# A Nanobody at a Greasy, Acid-Rich Protein Surface

The target is a DUF6894 domain-containing protein from Hyphomicrobiales, and the binder is a nanobody. Every structure here is a model, and whether an edit strengthens, weakens or leaves binding unchanged is likewise a computed judgment, not a measurement. Residues are numbered sequentially along each chain shown.

Target sequence: MPRYFFHARVDGDLIPDREGFELRDADQAWRAATAVAVDLVEGESAGVALSIVIVVDDGAGNIVLEMPVSEAIASLDCPPRSN

Starting nanobody: QVQLQESGGGLVQAGGSLRLSCAASERAYLFRIMGWFRQGPGKEREFAAAIDWRTGTTYYADSVKGRFTISRDNDKNTVYLQMNSLKPDDTAVYYCAALIYGLGRSPSSELAYNYWGQGTQVTVSS

The site sets a mixed chemical problem. Greasy target residues (F6, V10, I15, F21, A35, V36, L40) lie among acids (D11, D13, D17, E19, D39, E42). A binder must cover the first without stranding the charge of the second.

The starting nanobody answers with both kinds of side chain. In its first loop, R27 pairs with target D11 and D13, and R32 with D39. In the second, R54 pairs with E42. In the long third loop, Y101 packs on F21, V36 and D39 and hydrogen-bonds to the backbone of F6, L103 packs on A35 and V36, R105 pairs with D17 and E19, and Y115 packs on I15. This is the first working design.

## 1. R54H + Y101E + R105Q + S109T

With these four edits, predicted affinity falls sharply, and the working design stays as it was. The model finds no trustworthy placement for the new side chains, so only the old contacts can be read. Y101 and R105 are described above; R54 holds E42, and S109 hydrogen-bonds to E19. One likely problem is E101, which would bring negative charge toward D39.

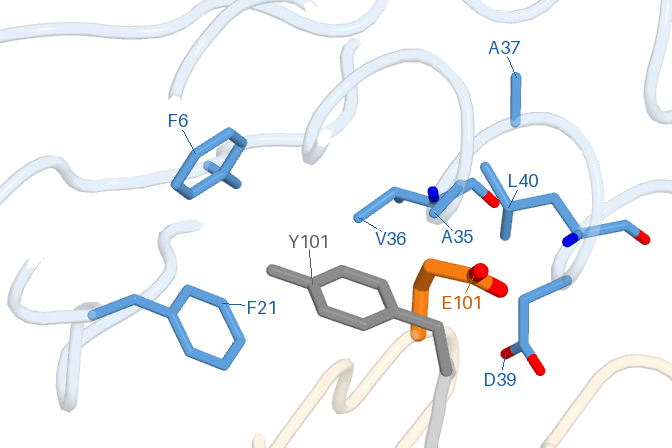
Close-up of Y101E laid onto the earlier design's pose, with the old side chain gray, the new one orange, and target residues F6, F21, A35, V36, A37, D39 and L40 blue. Only one of the repeated predictions is pictured each time, with dashes for its possible hydrogen bonds; a bond that most other predictions lack is treated as absent in the text.

## 2. R27N + W53Y + R54H + Y115W

Predicted affinity holds about level for this design, so it is not carried forward. N27 loses R27's contacts with V10, D11 and D13. H54 stays on E42, now through a hydrogen bond to its backbone, and W115 still packs on I15. Y53, like W53, only grazes E44. The retained contacts may offset what N27 gives up.

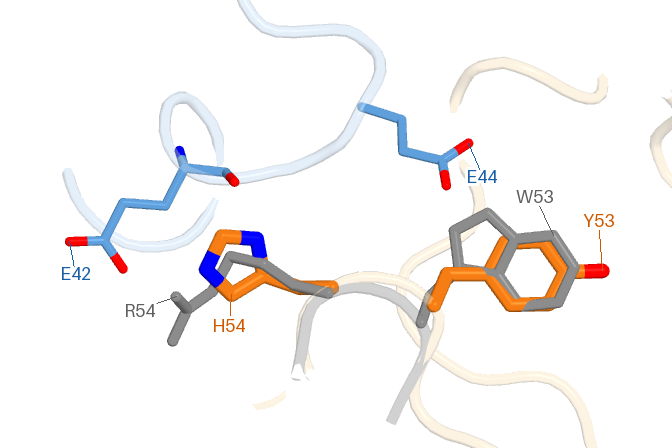
Close-up of R54H and W53Y, with target residues E42 and E44.

## 3. L103A + Y113W

This pair also leaves predicted affinity about where it was, and the working design is kept. A103 still packs on A35 but leaves V36; it gains packing on D39 and a hydrogen bond from its own backbone to D39. W113 adds a backbone hydrogen bond to R18. The smaller greasy surface of alanine may cancel these gains.

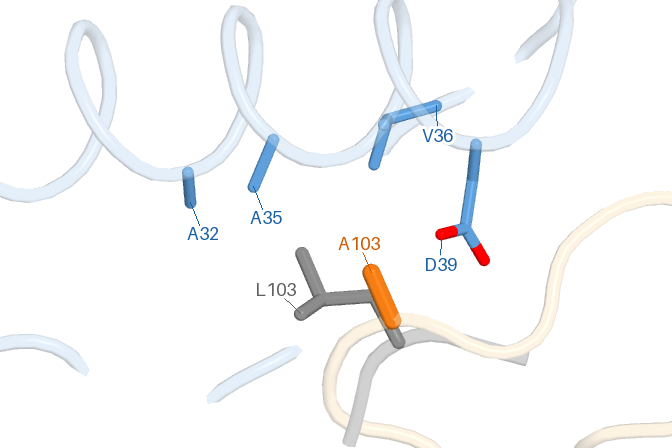
Close-up of L103A, with target residues A32, A35, V36 and D39.

## 4. R27P + Y29H + R32L + Y113F

Predicted affinity drops steeply, and the edits are set aside. The edited residues have no dependable modelled position. Before the change, R27 pairs with D11 and D13, Y29 packs on S45 and V48, R32 pairs with D39, and Y113 sits near R18. A plausible cause is charge: P27 and L32 remove two positive side chains facing acids.

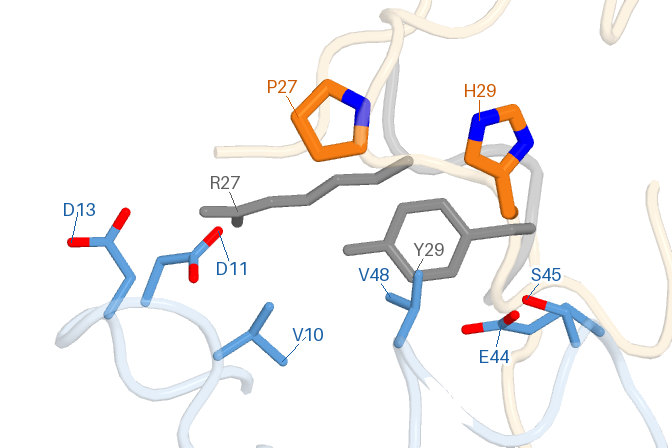
Close-up of Y29H and R27P, with target residues V10, D11, D13, E44, S45 and V48.

## 5. R32H + I100L

Here predicted affinity falls, and the working design again stands. H32 replaces the salt bridge to D39 with a hydrogen bond, while L100 keeps I100's packing on I15. R54 swings into a salt bridge with D39, and R105 loses its packing on E19. Histidine, less reliably charged than arginine, may be a weaker partner for D39.

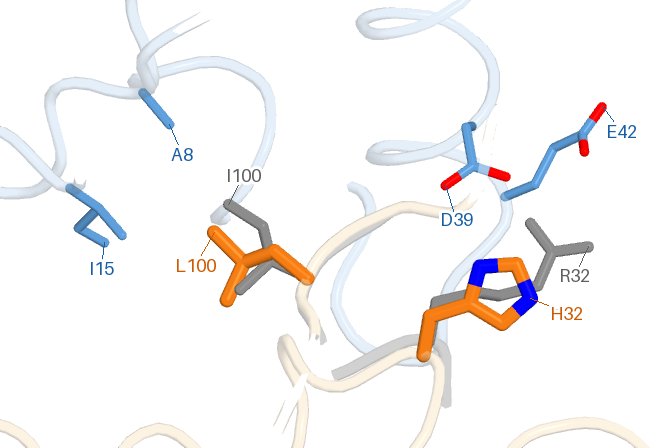
Close-up of I100L and R32H, with target residues A8, I15, D39 and E42.

## 6. G102A + L103I

Predicted affinity rises, and both edits enter the working design. A102 keeps G102's backbone hydrogen bond to D39. I103 keeps L103's packing on A35 and V36 and adds D39, both by packing and through a backbone hydrogen bond. A103 made similar D39 contacts without a gain, so the benefit may come from combining them with a larger greasy side chain. The share due to A102 is unknown.

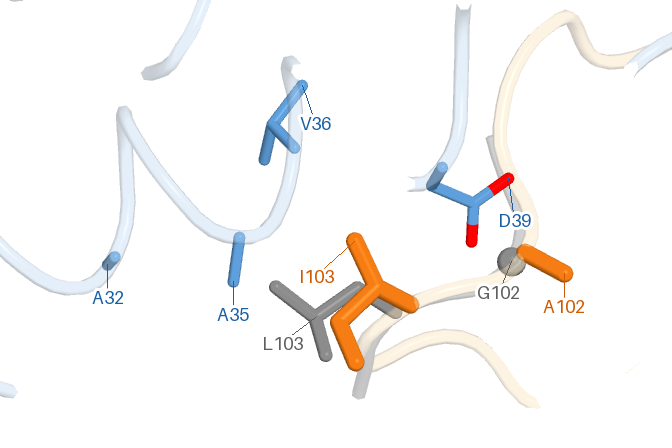
Close-up of L103I and G102A, with target residues A32, A35, V36 and D39.

## 7. R27K + R54G

Predicted affinity falls with this pair, which is dropped. K27 still packs on V10 and pairs with D13, but lacks R27's hydrogen bond to the backbone of V10. G54 has no side chain with which to hold E42, and framework residue R72 loses its salt bridge with E44. The missing charge at position 54 is a reasonable suspect.

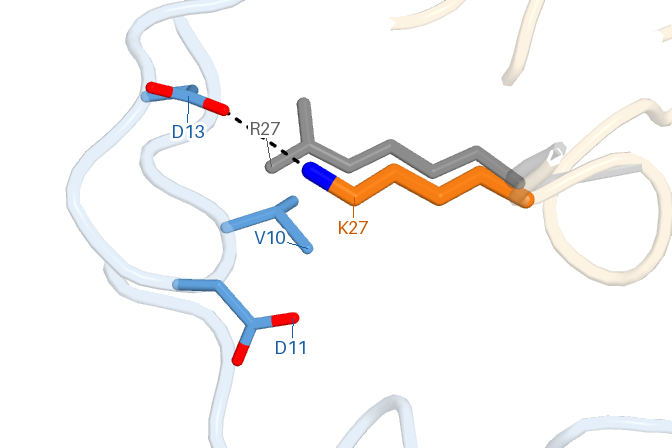
Close-up of R27K, with target residues V10, D11 and D13.

## 8. Y101V + I103N + G104E + N114R

The outcome is a sharp fall in predicted affinity, so nothing is carried forward. The new residues cannot be placed with confidence. At stake are Y101's broad contacts, I103's packing on A35 and V36, and N114's packing on I15 and hydrogen bond to the backbone of P16. G104 lies near E19 and F21. Polar N103 probably suits its greasy neighbors poorly.

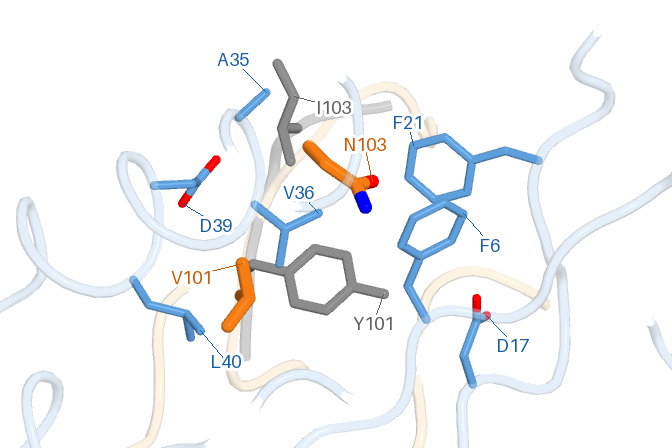
Close-up of Y101V and I103N laid onto the earlier design's pose, with target residues F6, D17, F21, A35, V36, D39 and L40.

## 9. W53E + Y101N + I103L + A112N

Predicted affinity again falls sharply, and the working design is unchanged. The model offers no reliable pose for the edited side chains. W53 and A112 previously make only marginal contact, with E44 and E19, whereas Y101 and I103 sit at the heart of the interface. N101 gives up the aromatic ring that covers F21 and V36, a likely contributor.

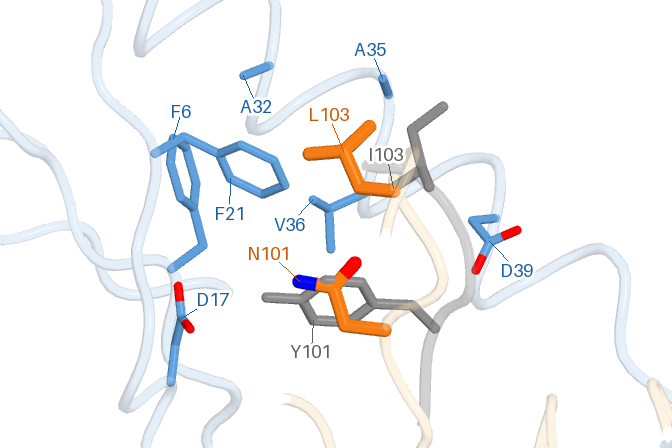
Close-up of Y101N and I103L, with target residues F6, D17, F21, A32, A35, V36 and D39.

## 10. Y113L + Y115L

Two leucines bring a large drop in predicted affinity, and neither is kept. L115 still packs on I15, and L113 remains only near R18. Elsewhere, S109 loses its hydrogen bond to E19 and R27 its bond to the backbone of V10. Losing the aromatic ring at 115 may matter, but the contacts do not fully account for so large a fall.

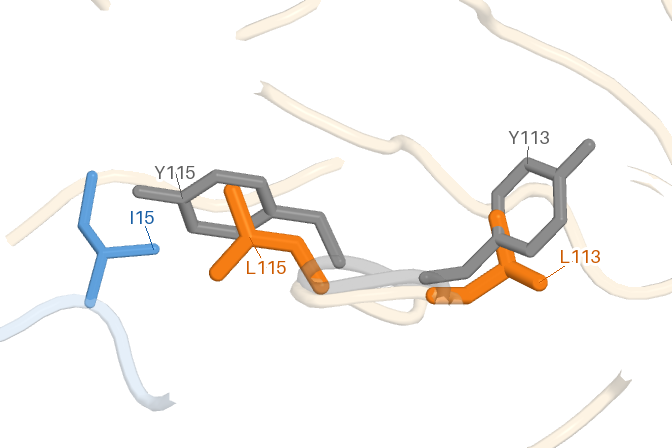
Close-up of Y115L and Y113L, with target residue I15.

## 11. R32K + I33L + R54K + Y115F

Predicted affinity rises, and all four edits join the working design. K32 preserves the salt bridge with D39. K54 exchanges R54's salt bridge with E42 for a hydrogen bond to that residue's backbone. F115 stays packed on I15, L33 touches nothing on the target, and the unchanged Y101 gains a hydrogen bond to D17. Phenylalanine, lacking tyrosine's hydroxyl, may suit greasy I15 better, though no single edit can be credited.

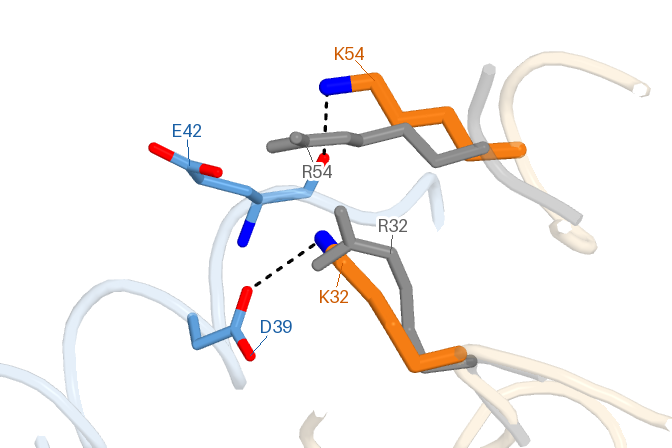
Close-up of R54K and R32K, with target residues D39 and E42.

## 12. L30M + K32R + N114S + F115L

This design suffers a sharp fall in predicted affinity and is not adopted. M30 packs on V10 and now I15; R32 keeps the salt bridge with D39. S114 loses packing on I15 but still bonds to the backbone of P16. L115 remains on I15, yet I103's backbone bond to D39 and S109's bond to E19 disappear. The lost ring at 115 is again a possible cause.

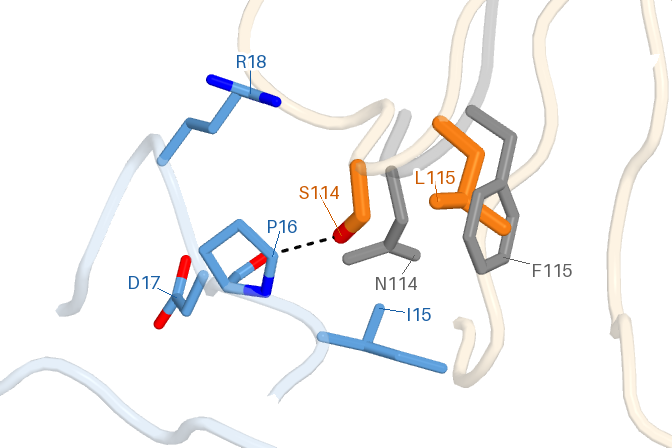
Close-up of N114S and F115L, with target residues I15, P16, D17 and R18.

## 13. Y29S + S109N

Predicted affinity is essentially unchanged, and the working design remains. S29 gives up Y29's packing on V48 and merely lies near it and E44. N109 keeps the hydrogen bond to E19, as its polar side chain allows. Y29's packing may therefore contribute little.

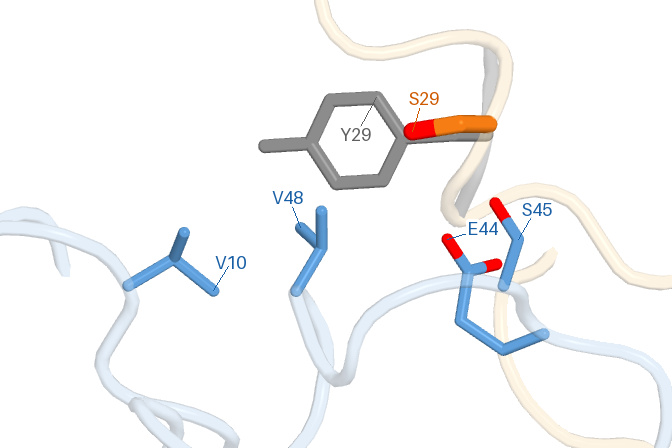
Close-up of Y29S, with target residues V10, E44, S45 and V48.

## 14. Y101F + R105G

Predicted affinity falls sharply, and the pair is discarded. F101 keeps packing on V36 and L40 and adds F6, but without a hydroxyl it loses the hydrogen bonds to D17 and the backbone of F6. G105 abandons the salt bridges with D17 and E19. Both losses plausibly hurt; they cannot be separated here.

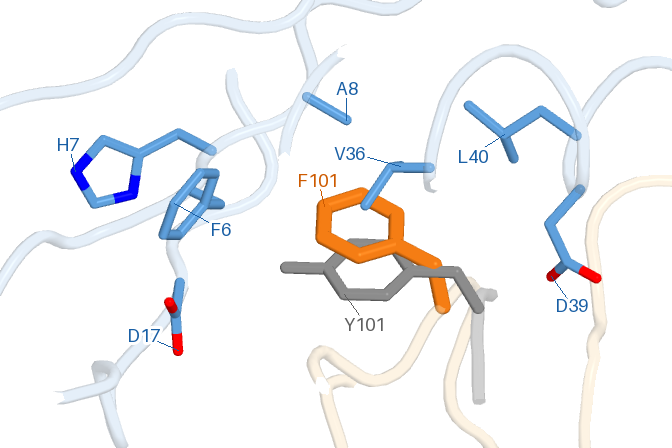
Close-up of Y101F, with target residues F6, H7, A8, D17, V36, D39 and L40.

## 15. W53L + L99M

Predicted affinity rises, and both edits are carried forward. Neither position holds the target steadily before or after. Nearby, K32 trades its salt bridge with D39 for packing on L40 and a hydrogen bond to its backbone, while I100 loses packing on L40. These contacts do not explain the gain.

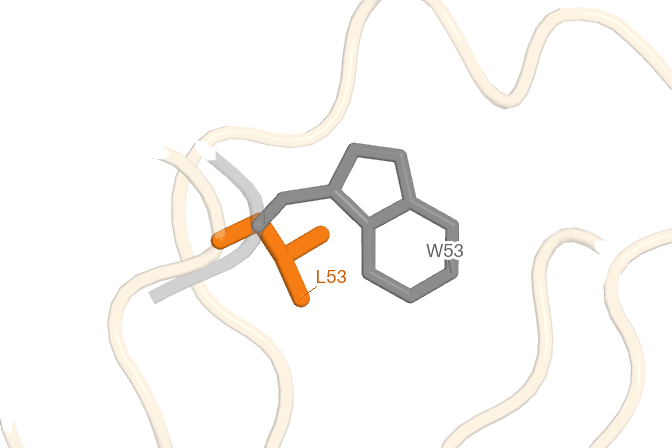
Close-up of W53L, with no target residue close enough to be drawn.

## 16. Y29S + Y101N + S109N + F115Y

Predicted affinity falls, so the working design holds. N101 keeps only V36 from Y101's many contacts. S29 packs on S45, N109 retains E19, and Y115 still packs on I15. Because Y29S and S109N together were neutral in an earlier working design, suspicion falls on N101, too small and non-aromatic to replace tyrosine, or on Y115.

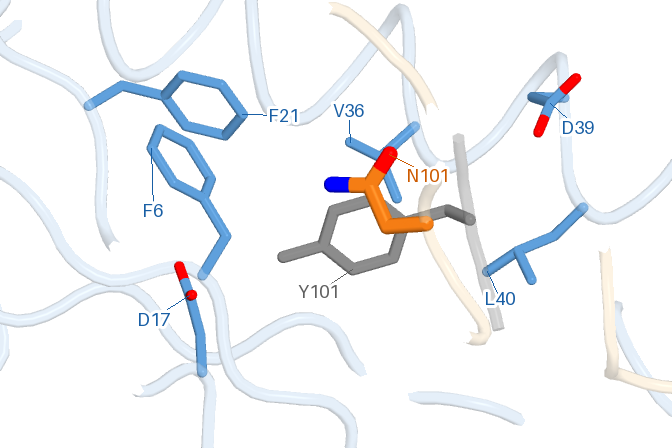
Close-up of Y101N, with target residues F6, D17, F21, V36, D39 and L40.

## 17. Y101W + I103P

Predicted affinity falls, and neither edit is kept. W101 packs on A35, V36 and D39 but loses F21 and the hydrogen bonds to D17 and the backbone of F6. P103 shifts toward F6, F21 and A32, giving up A35 and its backbone bond to D39. K32 and K54 both pair with D39, apparently without making up the difference. A large ring lacking tyrosine's hydroxyl seems insufficient at 101.

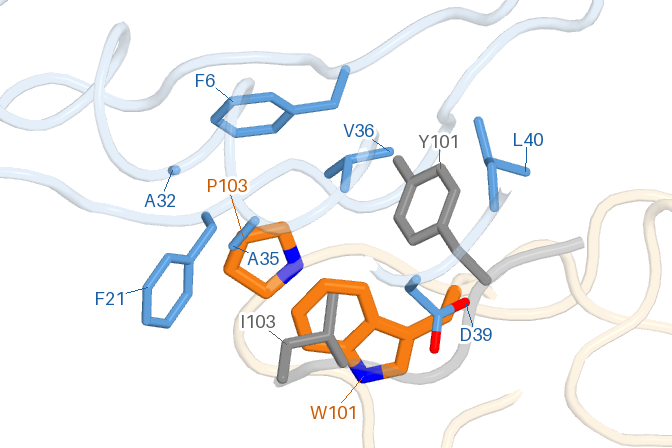
Close-up of Y101W and I103P, with target residues F6, F21, A32, A35, V36, D39 and L40.

## What this target wants from a binder

The best design overall is the one reached with W53L + L99M, which also carries G102A, L103I, R32K, I33L, R54K and Y115F. Its predicted affinity is far above that of the starting nanobody.

Final nanobody: QVQLQESGGGLVQAGGSLRLSCAASERAYLFKLMGWFRQGPGKEREFAAAIDLKTGTTYYADSVKGRFTISRDNDKNTVYLQMNSLKPDDTAVYYCAAMIYAIGRSPSSELAYNFWGQGTQVTVSS

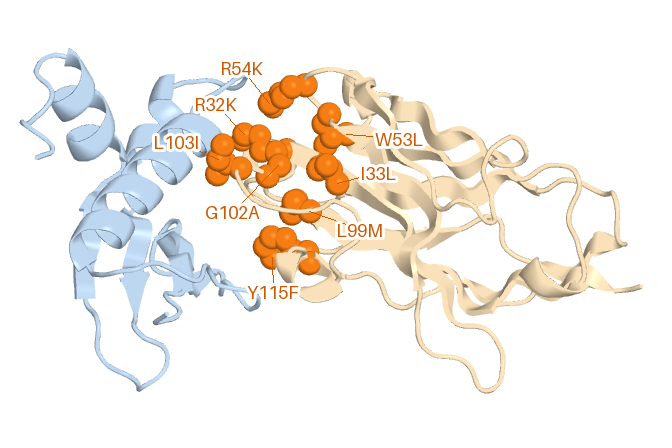
The whole final complex, target pale blue and binder pale orange, with the side chains that differ from the start as orange spheres.

The predictions favor tyrosine at binder position 101 above all. Its ring covers F21, V36 and L40 while its hydroxyl serves polar partners; every replacement tried belongs to a design that falls, though always alongside other edits. Position 103 favors a greasy, branched side chain, isoleucine, against A35 and V36; asparagine and proline appear only in losing company. Position 115 favors an aromatic ring on I15, with phenylalanine in the best design and leucine in two steep falls.

Around this core, the acids call for positive charge. Arginine at 105, facing D17 and E19, is best kept, since both designs without it fall sharply. Lysine serves well at 32, near D39 and L40, and at 54, near E42 and G43. R27 suits D11 and D13, but its importance is less certain, because one design without it holds level. Position 109 needs a polar partner for E19, and either serine or asparagine can supply one.

What to avoid, then, is added negative charge near the acids, polar side chains against A35 and V36, and loss of the ring at 101 or 115. Positions 29 and 53 look more forgiving. As most edits were tested in groups, these are leanings of the predictions, not proven rules.